The target is the DNA repair protein RadC from Eubacteriales, possibly a single domain of it: MKIVKYKVLLNEDNKNVLVKENAQLYYCAGGVLNSPEKIVQMCNEVLQANRLAEEYIWLLAFNTKNRLIGLFEISHGAVDLSILRPREVFIRLFLCGAVSFILVHNHPSGDPTPSQEDMAATERHIEVGKTMGIPLLDHIIIGSDDRGGNFYFSMRERNLELFEPRE

Our starting binder is a nanobody of 120 residues: DVQLVESGGGLVQAGGSLRLSCAASGFTISDSFVYWGRQAPGKGREWVSDIRDKYSIKYYASSVKGRFTISRDNAKNTLYLQMNNLKPEDTALYYCVKVDFNNWKYRQVWGQGTQVTVSS

Computed backbone of the complex, before any changes:
Amino acid sequence: MKIVKYKVLLNEDNKNVLVKENAQLYYCAGGVLNSPEKIVQMCNEVLQANRLAEEYIWLLAFNTKNRLIGLFEISHGAVDLSILRPREVFIRLFLCGAVSFILVHNHPSGDPTPSQEDMAATERHIEVGKTMGIPLLDHIIIGSDDRGGNFYFSMRERNLELFEPRE
Amino acid sequence: DVQLVESGGGLVQAGGSLRLSCAASGFTISDSFVYWGRQAPGKGREWVSDIRDKYSIKYYASSVKGRFTISRDNAKNTLYLQMNNLKPEDTALYYCVKVDFNNWKYRQVWGQGTQVTVSS
């Protein structure tokens, strides 16, 4: 499959436009990133997410056929999830025509356990996504173990009721 | 028929230990995502711990890390939770959940749960 990274720039009329930053081929069994484990493996191979020294936030945008249509870096460095605004996320989602999305960030400490801020950001984006009709599919935190394996926390896998509350 | 049957709950004093079992039938536990959850009285359900696949990677909620140990016996198709240094706030119905994902849609099978009560 083709992984296309985008950024948002201003054109000559000061309008937001998507600009392709780069693209690369990625082999995914079955051709679809349809599970947290597949997302994490792609992020570790394409972005080296489990080896980055700084905290990053990425946005993965999907179409109606559950295919990845865009990858965005939202921020890096001194990342504070408590101030991650849905505005920054949804500008990108609207521009690329996404129908759903995934948030991914890494913990350089190696421990993928969510903070209170991570939980709050998840809840906030679930709420806004429901209102906008572009649901958050998952929020995935990438860590590393002492032996360099794929080590992650999926909010959906472990907190499904946040995404699909029972009546 | 997919089933999960929990056992090993009971009444225990603070600082005590219990070992919970989750016996799976109708599927192979090592090929599936199964986790321990709990629900305290009047509270929402919360994830506690799971063990991932053939690499035996173990995950724990921050509130139980260092006190609880998860393990799996593939020959008995059973998931275990060893709970040490129990606290009154650990009082809850403990249950297993099998979760299947397909294109971000899920299906869950729930055990009936086993009650753990920790007295101060």

Let's begin with the site, numbering each chain sequentially rather than by an antibody scheme. The nanobody's CDR1, CDR2 and framework meet the target from F151 to E161, a stretch of aromatic and charged side chains. Its CDR3 reaches a neighboring patch around target N34 and P36. Every structure and every change in binding we discuss comes from computation, not experiment.

## Variant 1: Y35W and D50K

We first change binder Y35, in CDR1, which grazes target E157, and binder D50, in CDR2, which forms a salt bridge with target R158. Predicted affinity falls sharply, and the start remains the current lead.

The variant cannot be placed reliably on the target. Lysine may repel the arginine, or tryptophan may crowd the interface, but we cannot separate the two substitutions.

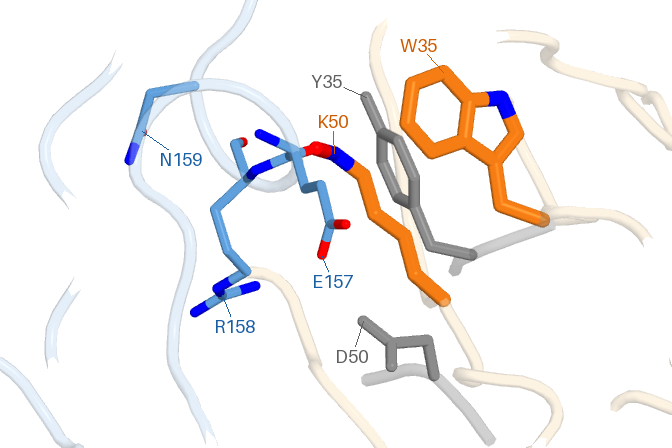
Y35W and D50K near target E157, R158 and N159, with old side chains gray, new ones orange and target residues blue. Throughout, dashed lines are the polar contacts of just the one model drawn; the description keeps to bonds found in a majority of the models.

## Variant 2: D53W

Binder D53, in CDR2, makes no lasting contact with the target. With tryptophan here, predicted affinity is about the same, so we keep aspartate. The large ring finds no stable partner either, which probably explains the indifference.

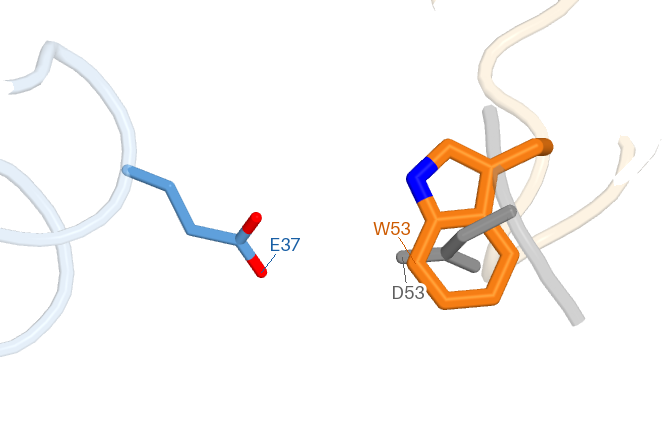
D53W, shown with target E37.

## Variant 3: N103Y

Over in CDR3, tyrosine replaces binder N103, which hydrogen-bonds to target N34. The substitution is predicted to impair binding and is dropped.

Yet the tyrosine looks busy, hydrogen-bonding to target D138 and lying against target P36, I102 and L137. Meanwhile, binder W104 loses target S35, P36 and I39. The rings seem to compete for one patch, perhaps forcing an awkward loop shape.

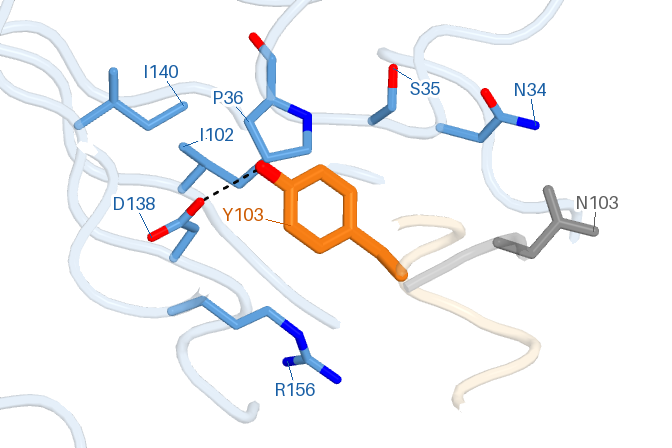
N103Y among target N34, P36, I102 and D138.

## Variant 4: Y55R

Binder Y55, in CDR2, has no consistent partner on the target. With arginine, predicted affinity rises, and this becomes the current lead.

The arginine forms a salt bridge with target D145, despite the positive target R147 nearby. The likely benefit is that a long, polar side chain now engages this target loop.

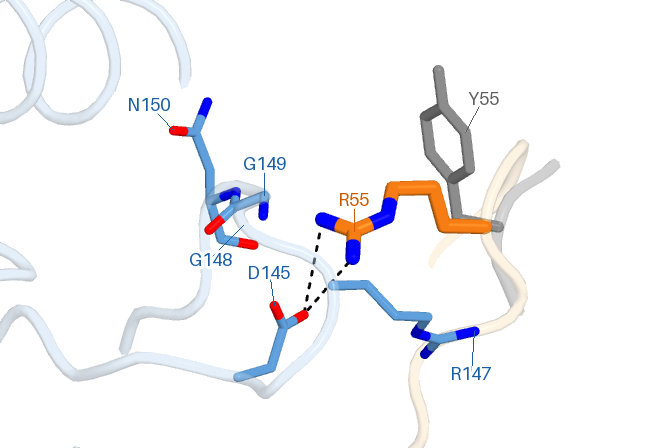
Y55R beside the target loop from D145 to N150.

## Variant 5: R55K

Now lysine replaces that binder arginine, the partner of target D145. Predicted affinity hardly moves, and arginine stays.

Lysine gives up the salt bridge, instead resting against target R147 and hydrogen-bonding to its backbone. So reaching the loop may matter more than any particular ion pair.

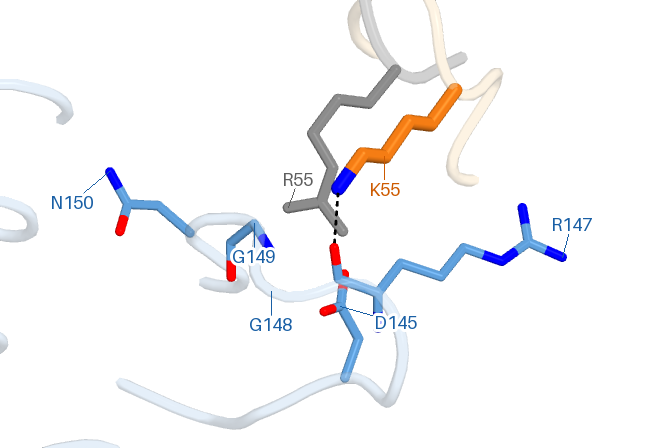
R55K with target D145, R147 and G148.

## Variant 6: N103H

In the current lead, binder N103 hydrogen-bonds to target N66. Histidine here is roughly equal by the score and is not adopted. It touches and hydrogen-bonds to target N34, apparently trading one polar contact for another of similar worth.

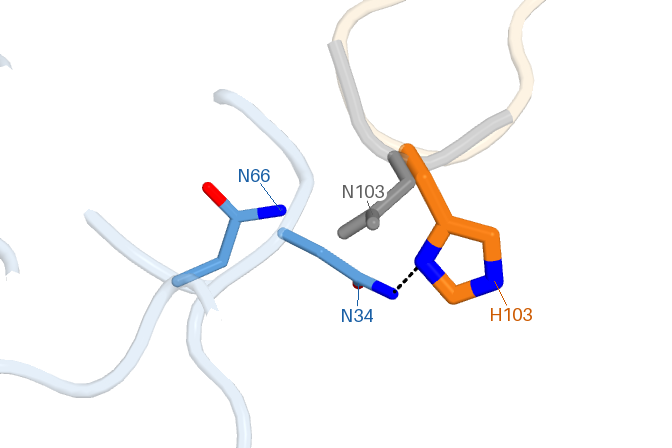
N103H with target N34 and N66.

## Variant 7: Y59K

Binder Y59, in CDR2, lies against target F151 and R158 and hydrogen-bonds to the backbone of target Y152. With lysine, predicted affinity decreases, so tyrosine stays.

Lysine touches target P112 and F151, but loses the hydrogen bond and brings positive charge near target R158. Both plausibly contribute.

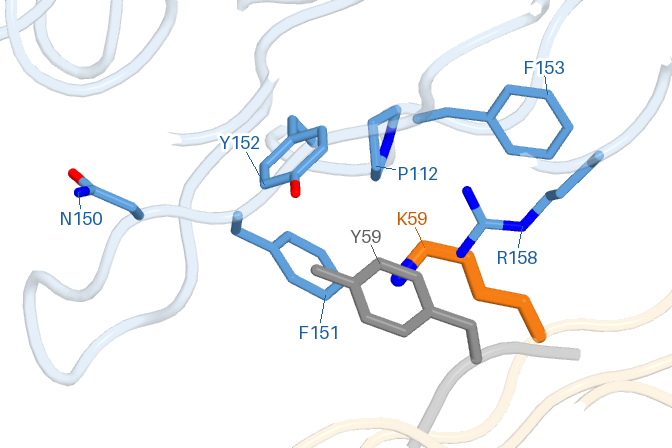
Y59K among target P112, F151, Y152 and R158.

## Variant 8: R52L

Binder R52, also in CDR2, sits near target R158, pairs with target E157 and hydrogen-bonds to target Y152. The leucine variant is inferior by the score, and we set it aside.

Leucine holds no steady contact. The arginine's polar interactions seem to outweigh any repulsion from its like-charged neighbor.

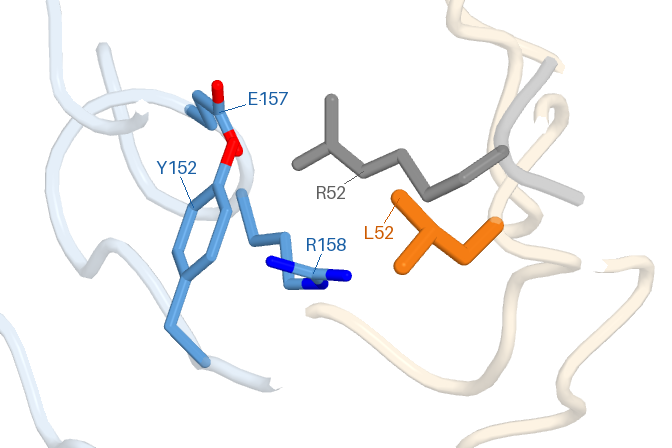
R52L near target Y152, E157 and R158.

## Variant 9: Y59E

We return to binder Y59, with its hold on target F151, Y152 and R158, and substitute glutamate. Predicted affinity falls steeply, leaving the current lead unchanged.

You might expect a salt bridge with target R158. Instead, glutamate ends up near the negative target D111, and the tyrosine's contacts are gone. Repulsion probably compounds the lost packing.

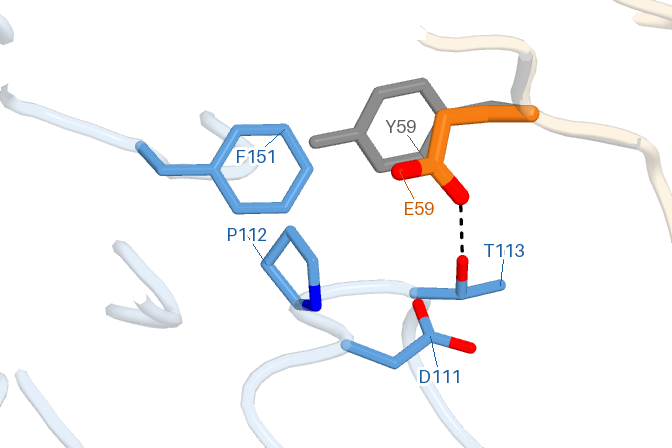
Y59E near target D111, P112 and F151, with the old binder laid onto the new pose.

## Variant 10: W104N

Binder W104, in CDR3, spreads across target residues including P36, I39, I102 and L137, and hydrogen-bonds to target L33 and R156. With asparagine, predicted affinity is essentially unchanged. Tryptophan carries forward.

Asparagine contacts only target N34, while binder F33 and Y35 gain packing against target R158. That may compensate, but the contacts don't really explain why losing so much surface costs so little.

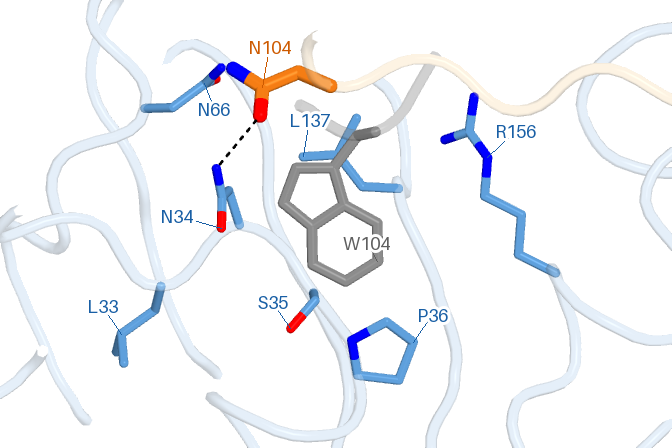
W104N with target L33, N34, P36, L137 and R156.

## Variant 11: Y59N

What about a neutral amide where binder Y59 meets target F151, Y152 and R158? Asparagine is predicted to impair binding and is discarded.

It only brushes the target. With positive, negative and neutral replacements all behind, we can infer that tyrosine's ring and hydrogen-bonding reach matter.

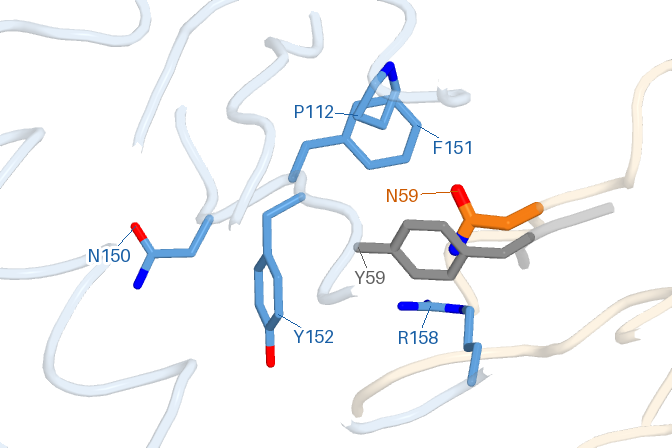
Y59N near target P112, F151, Y152 and R158.

## Variant 12: Y106N

Binder Y106, in CDR3, leans on the target's helical residues R156, E157 and L160. With asparagine, predicted affinity increases, and this becomes the current lead.

Asparagine keeps contact with target L160 and hydrogen-bonds to the backbone of target R156. Binder F101 also settles against target P36 and R156, so the gain could be partly indirect.

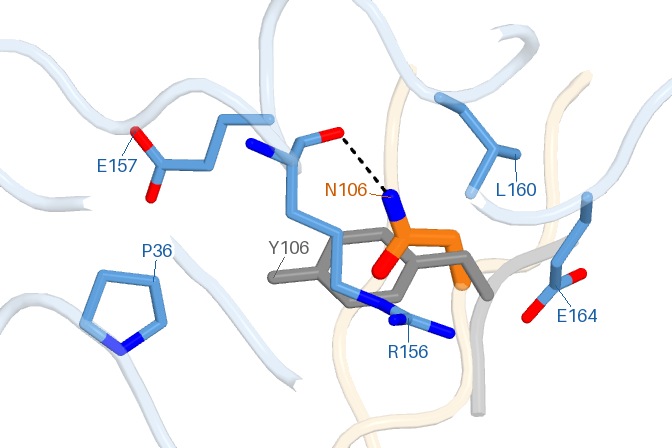
Y106N with target P36, R156, E157 and L160.

## Variant 13: F33P and R52Y

Proline replaces binder F33, in CDR1, which rests on target E157 and R158. Tyrosine replaces binder R52, the partner of target Y152 and E157. The pair is far inferior by the score and goes no further.

No trustworthy bound structure emerges. Losing the salt bridge may hurt, as the leucine variant suggests, and proline may distort CDR1, but we cannot apportion the loss.

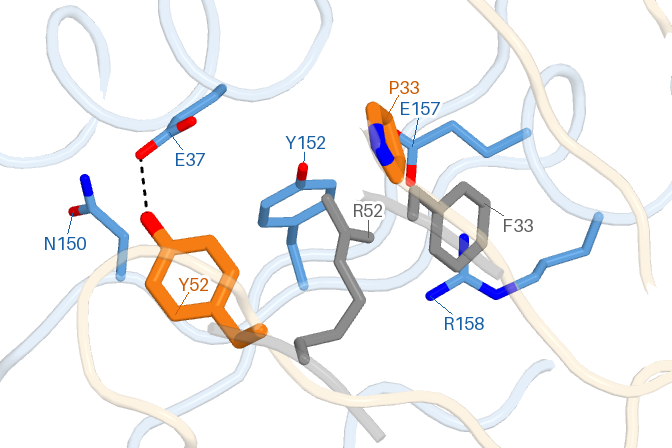
F33P and R52Y near target Y152, E157 and R158.

## Variant 14: N103Y

We revisit this substitution with binder R55 and N106 in place. Binder N103 now only skims target N34 and N66. Predicted affinity decreases greatly, so asparagine stays.

Tyrosine again occupies the patch around target P36 and displaces binder W104. Since removing that tryptophan is tolerated in variant 10, crowding or loop strain is a likelier cause than its lost contacts alone.

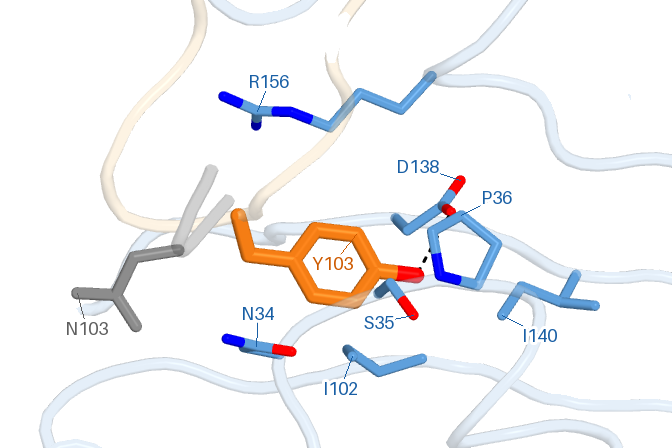
N103Y with target S35, P36, I102 and D138.

## Variant 15: F101Q and N106Y

Glutamine replaces binder F101, in CDR3, which touches target P36, R156 and E157. Binder N106, hydrogen-bonded to the backbone of target R156, returns to tyrosine. The pair is predicted to improve binding and becomes the current lead.

Glutamine hydrogen-bonds to the backbone of target N34 and touches target S35, while tyrosine regains its earlier contacts. Notice that only F101Q separates this design from variant 4, an earlier lead. So glutamine appears to help alongside tyrosine, perhaps because an amide suits this polar loop.

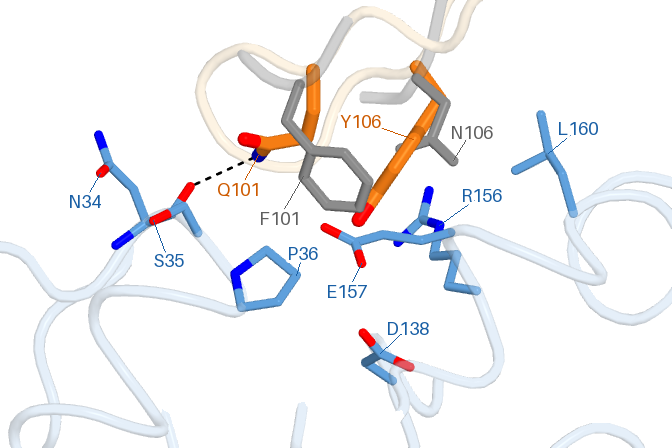
F101Q and N106Y with target N34, S35, R156 and L160.

## Variant 16: Y106D

Binder Y106, back against target R156, E157 and L160, now becomes aspartate. Predicted affinity falls, and we keep tyrosine.

Aspartate gains a salt bridge with target R156, but binder Q101 leaves target N34 and S35 for target E157. Because the similarly sized asparagine does well in variant 12, I suspect the charge or this rearrangement more than size, though the backgrounds differ.

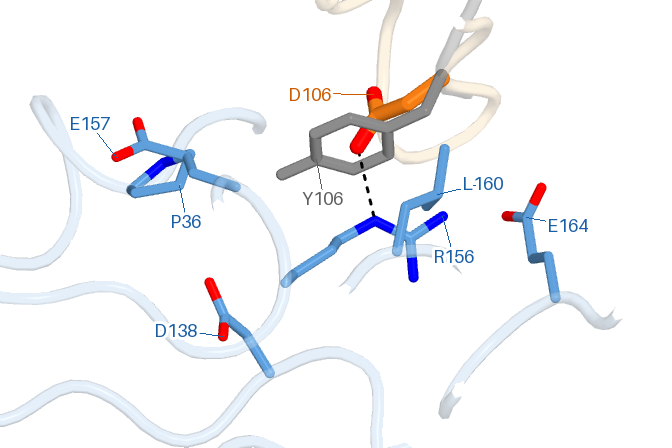
Y106D near target R156, E157 and L160.

## The resulting design

The best design overall is variant 15, which differs from the start by Y55R and F101Q and has far higher predicted affinity: DVQLVESGGGLVQAGGSLRLSCAASGFTISDSFVYWGRQAPGKGREWVSDIRDKRSIKYYASSVKGRFTISRDNAKNTLYLQMNNLKPEDTALYYCVKVDQNNWKYRQVWGQGTQVTVSS

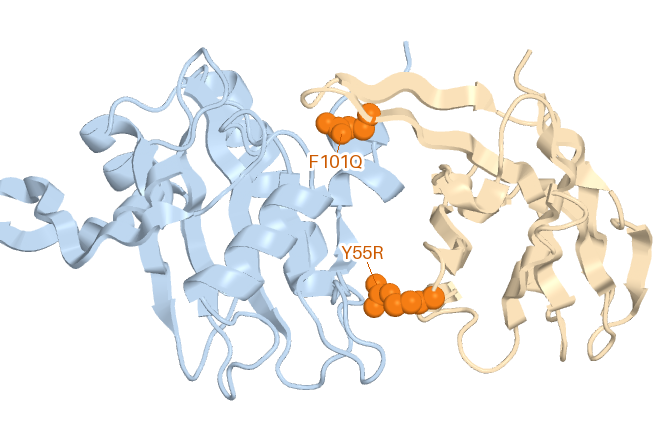
The whole complex, with the target pale blue, the binder pale orange, and the Y55R and F101Q side chains as orange spheres.

So what does RadC want? The predictions favor a core built around target F151, Y152, E157 and R158, with tyrosine at binder position 59 for packing and a backbone hydrogen bond, and arginine at 52 for a salt bridge. Binder F33 and D50 look worth keeping, although each is changed only in a pair. Framework residues R45, W47 and K65 also make contact but remain untested.

Around that core, the predictions favor arginine or lysine at binder position 55, glutamine at 101, and a neutral residue at 106: tyrosine alongside Q101, or asparagine alongside F101. Binder position 104 accepts asparagine despite tryptophan's broad footprint. They disfavor tyrosine at 103, aspartate at 106, leucine at 52, and trading the ring at 59 for a charged or small polar side chain.